Nanobody design against a MazG-like nucleotide pyrophosphohydrolase

The nanobody covers a helical surface of a MazG-like nucleotide pyrophosphohydrolase from Caudoviricetes, where leucines, alanines and a tyrosine lie among charged and polar side chains. All structures and outcomes here come from computer prediction, and none has been checked by experiment.

Target sequence: MNTNEHLLLDIENTANTLRNYLEEAERNAKRTLEAMSAGKYINTTGFGALGHQLPFDLAVTTERLAGLVKMAQLAGLTEEQIQTAYENGAIGMSARFERDRRAAEEA

Starting nanobody: QVQLVESGGGLVQPRGSLRLSCAASGFTLRIYRMSWYRQAPGKEREMVSTISPLIGSTNYSDSVKGRFTISRDNAKNTVYLHMNSLKPEDTAVYYCNAEWGSRSPWGQGTQVTVSS

Predicted starting complex, target first:
């Protein structure tokens, strides 16, 4: 795999990591809202292992992704190539697999 | 959860200017494809302008190109629509939209009225 292919893969993987952190944040918020609606004490000890670090993990992952995008631009990769890698990471493996399966069936 | 709040709409005379704002809360806007749409009475909602995530490449509908400018301020987590040379046909409710993965939240809209 050449350097440009590594950059695109790194963008995809980093976007997928960002997706996973955003989903964790959503699960934590949903559990909190459900507890509040039920009048229950809010206890965050059951949040995921990265719950207390999550704001920092989101920020760091976003900055890494921005840096990878900049490197890809400087390497001459097109906006379409970069955006495709970003989108593939953002939709996750299960959704990407289903999209590709449906596209193959239509061909 | 991303929440979007538009502001800055109002009544303006033809050839006037307005700046619309779309403030985001929850997550950083710059990872989203941010767009402005508008819907005039009796018409379908139409795209006005978009700014790509991270790179920040802008696109405009033909009807607003050269008159409107989309911009993003990451420090304020806000997207703007700078509208110049306004015409009565620009009268509409303007909506902010964010797209990321399968998510596509919308704001509640802000009214722009250009008096004839």
């Amino acid at each position: 795999m050449n350097t440009n292919e590594h950059l695109l893969l790194d963008i995809e993987n980093t976007a997928n990591t960002l997706r996973n952190y955003l989903e964790e944040a959503e699960r934590n918020a949903k559990r909190t809202l459900e507890a509040m609606s039920a009048g229950k004490y809010i206890n965050t000890t059951g949040f995921g292992a990265l719950g207390h670090q999550l704001p920092f993990d989101l920020a760091v992952t976003t900055e890494r992704l921005a840096g990878l995008v900049k490197m890809a631009q400087l390497a001459g990769l097109t906006e379409e190539q970069i955006q495709t890698a970003y989108e593939n990471g953002a939709i996750g493996m299960s959704a990407r697999f289903e999209r590709d399966r449906r596209a193959a069936e239509e061909a | 959860q991303v929440q979007l709040v538009e502001s800055g709409g109002g009544l303006v005379q033809p050839r006037g200017s307005l700046r619309l704002s779309c403030a985001a809360s929850g997550f950083t806007l710059r990872i989203y494809r941010m767009s402005w749409y508008r819907q005039a009475p009796g018409k379908e909602r139409e795209m006005v302008s978009t700014i790509s995530p991270l790179i920040g490449s802008t696109n405009y509908s033909d009807s607003v190109k050269g008159r409107f400018t989309i911009s993003r301020d990451n420090a304020k987590n806000t997207v703007y629509l700078h509208m110049n040379s306004l015409k009565p046909e620009d009268t509409a409710v303007y909506y902010c939209n964010a797209e990321w993965g399968s998510r596509s939240p919308w704001g509640q809209g802000t009214q722009v009225t250009v008096s004839s």

Numbering is sequential along each chain, with no antibody scheme applied. Every mutation is in the binder, and each variant is built on the running best and compared with it.

Variant 1. I55Q, binder against the target: a large predicted regression from the starting design. In CDR2, I55 lies against the target's V69, E79 and I82. The glutamine variant has no reliable pose, so lost hydrophobic contact is only a possible explanation for this design.

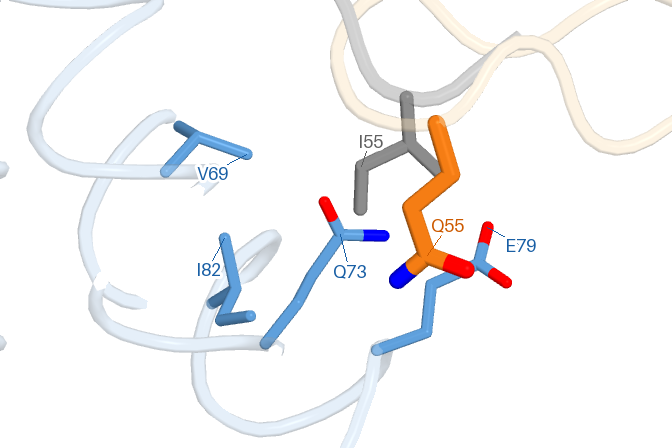
I55Q laid onto the earlier pose near target V69, Q73, E79 and I82, with the old side chain gray, the new one orange and target residues blue. These views use one predicted model apiece and draw its polar contacts as dashes; the text follows the consensus of the predictions, so the two can differ.

Variant 2. The short version for I55T with S57N: likely much worse binding. Threonine shortens the side chain facing the target's V69 and I82, while asparagine replaces a serine that hydrogen-bonds to target E79. No dependable pose emerges, and the effects cannot be separated.

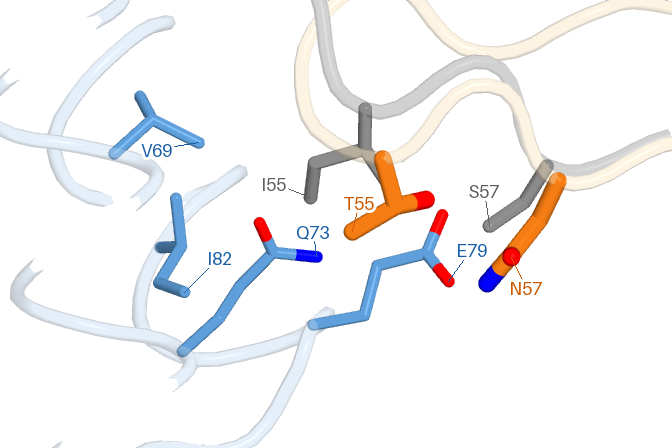
I55T and S57N laid onto the earlier pose, with target V69, Q73, E79 and I82.

Variant 3. The binder bearing L54I is predicted to stick far worse than the running best. L54, in CDR2, rests on the target's L65, A66 and Y86. Isoleucine is equally greasy but branches nearer the backbone, which may not suit this spot, though the model offers no trustworthy pose to check.

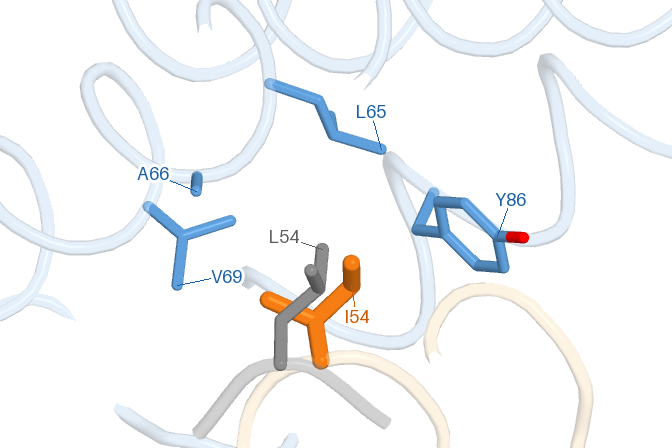
L54I beside target L65, A66, V69 and Y86.

Variant 4. If I31L goes ahead, the running best is expected to remain the better binder. In CDR1, I31 touches target L18, and its backbone hydrogen-bonds to target Y86. Leucine's different shape could disturb that arrangement, but its placement is uncertain.

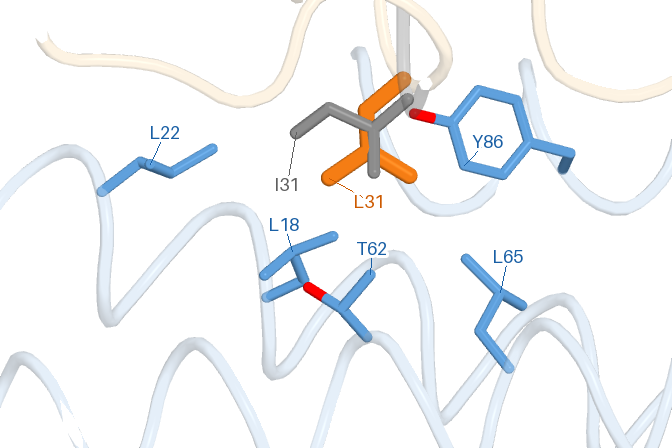
I31L among target L18, L22, T62, L65 and Y86.

Variant 5. R30Y, binder against the target: a predicted improvement on the running best. This CDR1 position trades a salt bridge with target E63 for packing against A66, while binder W100 loses contact with target Y86 and A90. A ring covering the small, nonpolar alanine plausibly offers more than the charge pair. R30Y is carried forward.

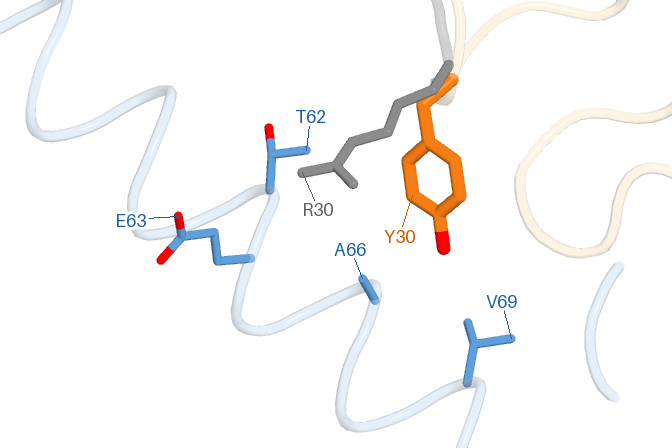
R30Y near target T62, E63, A66 and V69.

Variant 6. The short version for I55P: likely much worse binding. I55 now rests on target E79 and I82. Proline has less reach and constrains the backbone, which may distort CDR2, and the resulting pose is unreliable.

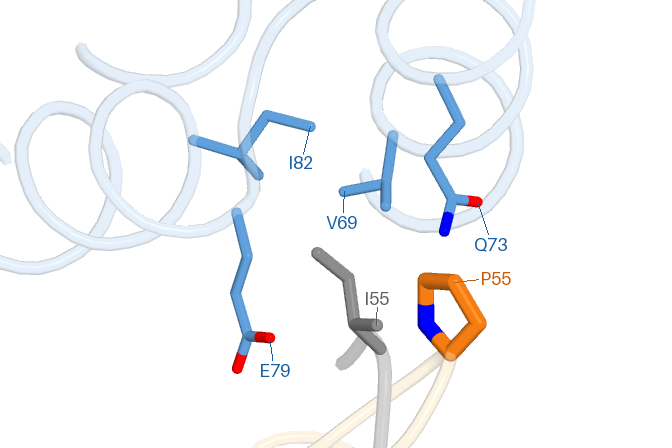
I55P laid onto the earlier pose, with target V69, Q73, E79 and I82.

Variant 7. The binder bearing L54F is predicted to stick about as well as the running best. Phenylalanine keeps leucine's contacts with target L65, V69 and Y86 and adds A66, which binder Y30 gives up. Binder I55 also regains target V69, and W100 regains A90. The ring seems to fit without a net benefit, so L54 stays.

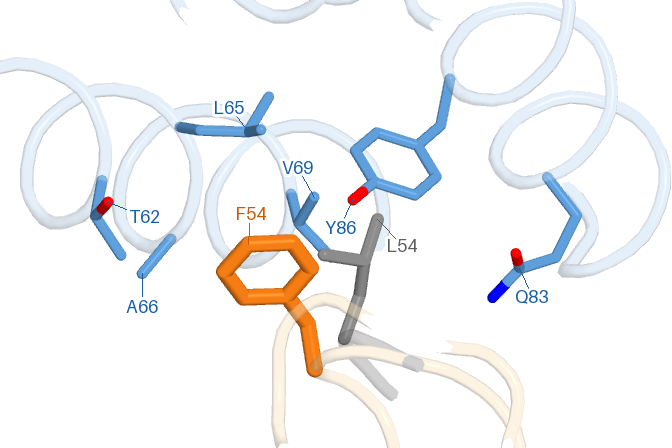
L54F among target T62, L65, A66, V69, Q83 and Y86.

Variant 8. If I55Q goes ahead, now alongside Y30, the running best is expected to remain by far the better binder. Isoleucine's packing on target E79 and I82 gives way to an unresolved pose, so Y30 does not rescue the glutamine.

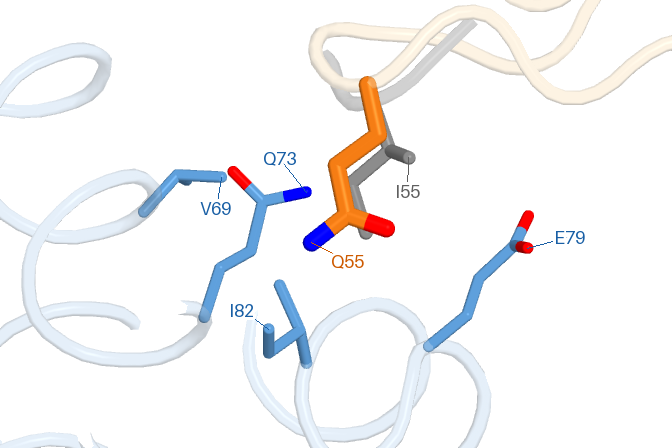
I55Q laid onto the earlier pose beside target V69, Q73, E79 and I82.

Variant 9. R103G, binder against the target: a large predicted regression. R103, in CDR3, forms a salt bridge with target E26. Glycine removes the charge and makes the loop more flexible, and either could explain why the model finds no convincing pose.

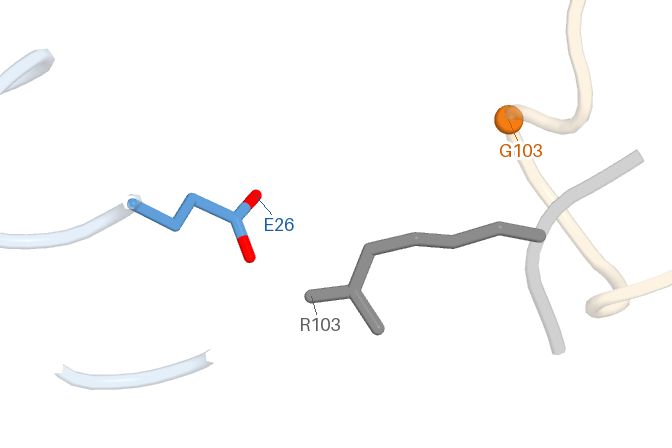
R103G laid onto the earlier pose, with target E26.

Variant 10. The short version for S57R: likely worse binding. The hydrogen bond to target E79 becomes a salt bridge, but binder F27 in CDR1 loses its packing on target L22 and L58. The longer side chain may shift the binder, costing more than the charge pair returns.

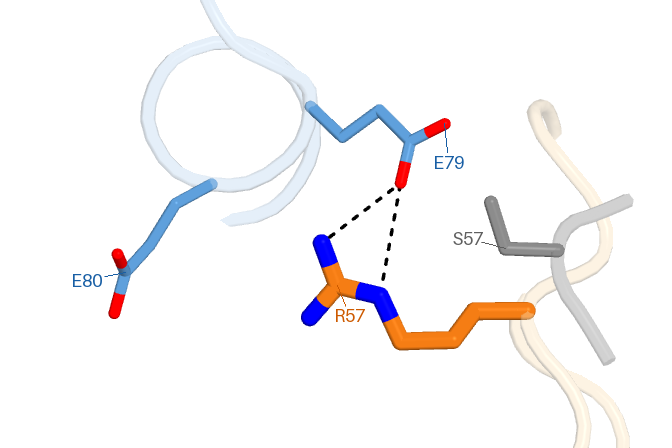
S57R near target E79 and E80.

Variant 11. The binder bearing I55Q and E99R is predicted to stick better than the running best. Q55 keeps the packing on target E79 and I82 and adds a hydrogen bond to Q83, while binder W100 regains target A90. Position 99, in CDR3, has no steady target contact before or after.

Yet E99R is all that separates this design from variant 8, so it evidently makes Q55 workable. The contacts do not show how, although a more positive binder may suit this glutamate-rich surface. E99R is not tested alone, and both mutations are carried forward.

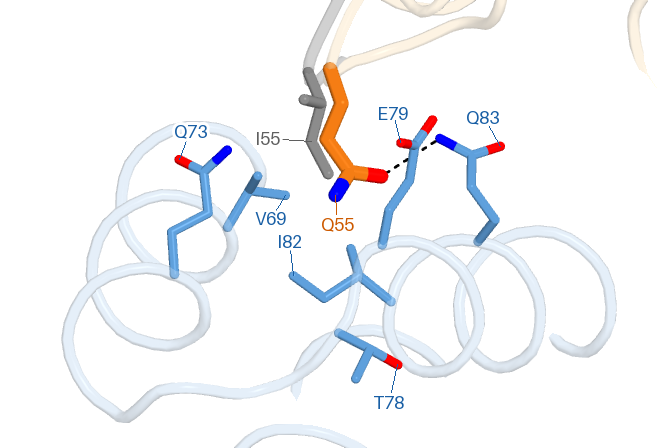
I55Q among target V69, Q73, T78, E79, I82 and Q83.

Variant 12. If R33M goes ahead, the running best is expected to stay far ahead as a binder. R33, in CDR1, forms a salt bridge with target E87. Methionine is long but neutral and yields no reliable pose, suggesting that the charge matters.

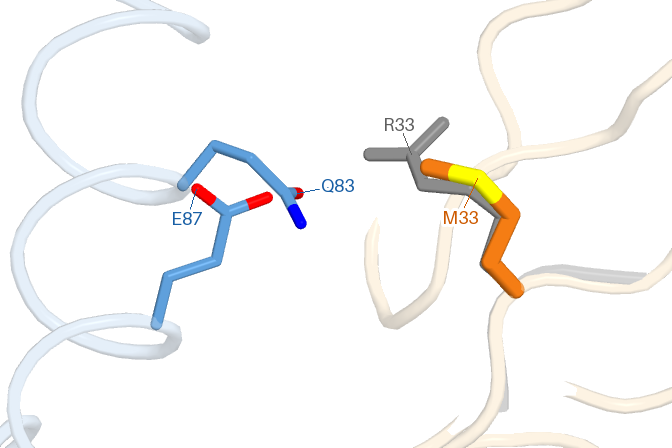
R33M beside target Q83 and E87.

Variant 13. L54Y, binder against the target: a large predicted regression. Leucine sits against target L65, V69 and Y86, whereas the tyrosine variant cannot be placed with confidence. Since phenylalanine is tolerated in an earlier background, the likely problem is the added hydroxyl in a tight, nonpolar space.

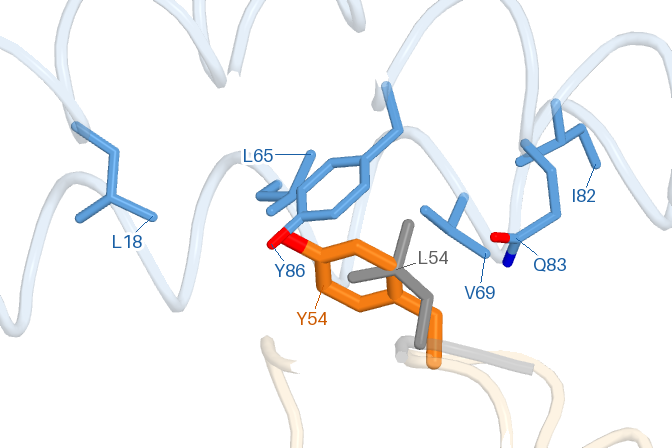
L54Y laid onto the earlier pose, with target L18, L65, V69, I82, Q83 and Y86.

Variant 14. The short version for S52T: likely no real change in binding. In CDR2, S52 only grazes target E79 and Q83. Threonine hydrogen-bonds to E79, but binder F27 loses contact with target L18, perhaps cancelling the gain. S52 stays.

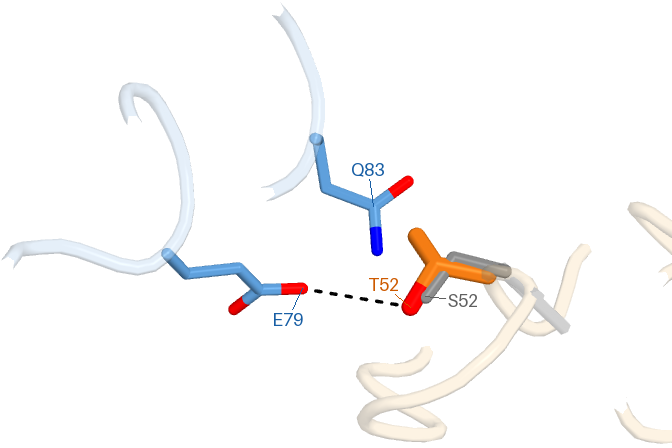
S52T near target E79 and Q83.

Variant 15. The binder bearing W100F is predicted to stick better than the running best. Both CDR3 rings lie against target L18, R19, L22, Y86 and A90, so the contacts alone do not explain the gain. The smaller ring may simply fit this largely hydrophobic patch more comfortably. W100F is carried forward.

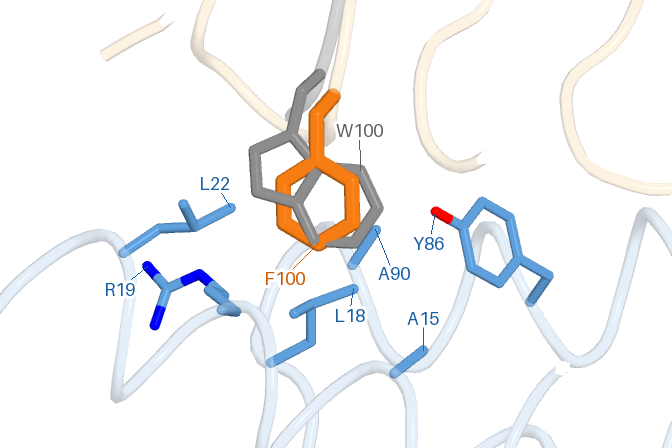
W100F among target A15, L18, R19, L22, Y86 and A90.

Variant 16. If I31F and F100W go ahead, the running best is expected to be much the better binder. Both enlarge side chains that touch target L18, and no credible pose remains. Tryptophan has docked before alongside I31, which hints at crowding from F31, alone or with W100.

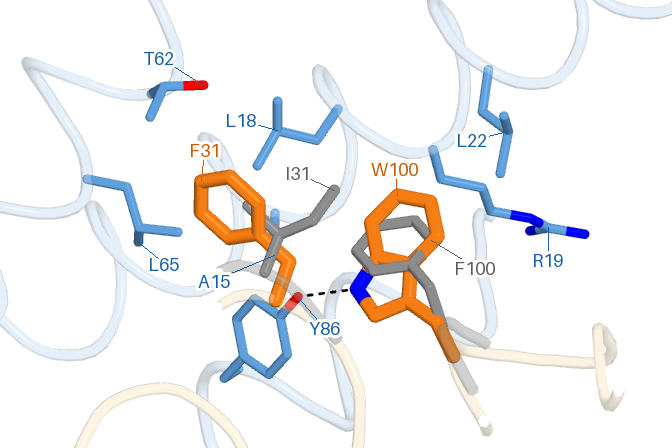
I31F and F100W with target A15, L18, R19, L22, T62, L65 and Y86.

Variant 17. S57D, binder against the target: a large predicted regression. Serine's hydrogen-bonding hydroxyl gives way to a negative charge beside target E79. Repulsion is the natural inference, although the pose is too uncertain to confirm it.

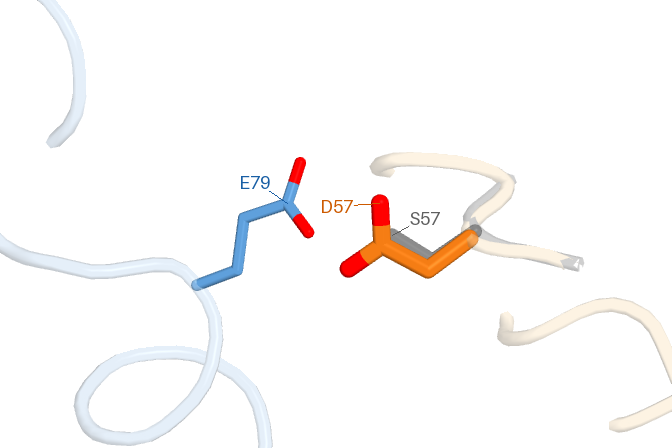
S57D laid onto the earlier pose, with target E79.

Variant 18. The short version for F100L: likely worse binding. Leucine keeps target L22 and A90 but loses L18, R19 and Y86. It appears too small to span the patch that the ring covers.

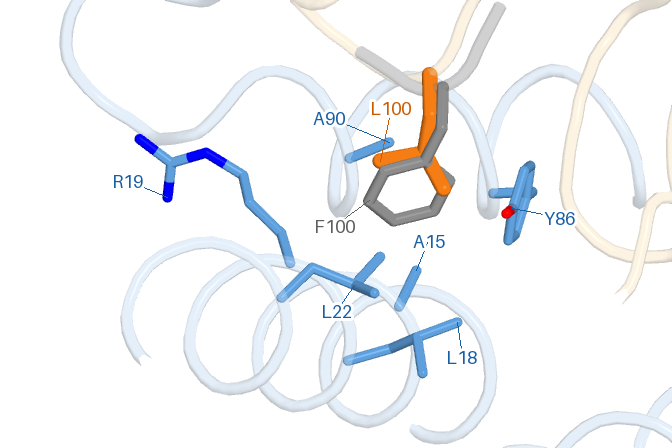
F100L among target A15, L18, R19, L22, Y86 and A90.

The best design overall is variant 15, carrying R30Y, I55Q, E99R and W100F. It is predicted to bind far better than the start, with a confidently modelled interface in which binder R99 now forms a salt bridge with target E87.

Final nanobody: QVQLVESGGGLVQPRGSLRLSCAASGFTLYIYRMSWYRQAPGKEREMVSTISPLQGSTNYSDSVKGRFTISRDNAKNTVYLHMNSLKPEDTAVYYCNARFGSRSPWGQGTQVTVSS

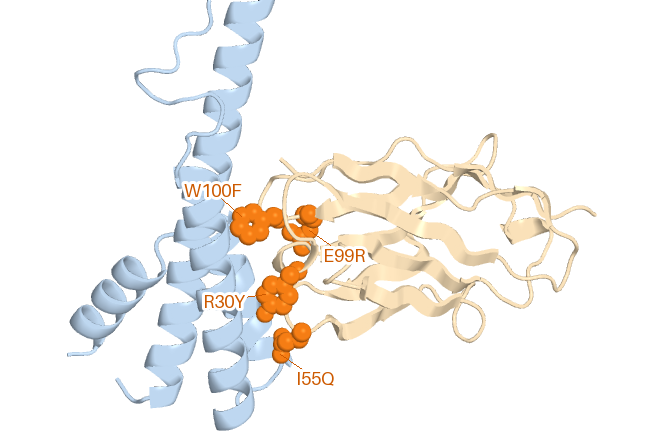
The final complex, with the target pale blue, the binder pale orange and side chains that differ from the start as orange spheres.

The predictions favor closely fitted hydrophobic side chains around the target's L18, L22, L65 and Y86. That means isoleucine at binder position 31, leucine or phenylalanine at 54, and phenylalanine at 100 in preference to tryptophan or leucine. Tyrosine at 30 covers target T62 and A66, while binder F27 and P53 complete the packing.

Around that core, they favor positive charges and hydrogen-bond donors: binder R33 and R99 facing target E87, R103 facing E26, and a small serine at 57 facing E79. Glutamine at 55 reaches target Q83, but is favored only together with R99.

The models argue against removing the arginines at 33 or 103, placing aspartate or arginine at 57, and using isoleucine or tyrosine at 54, proline at 55, or leucine and probably phenylalanine at 31.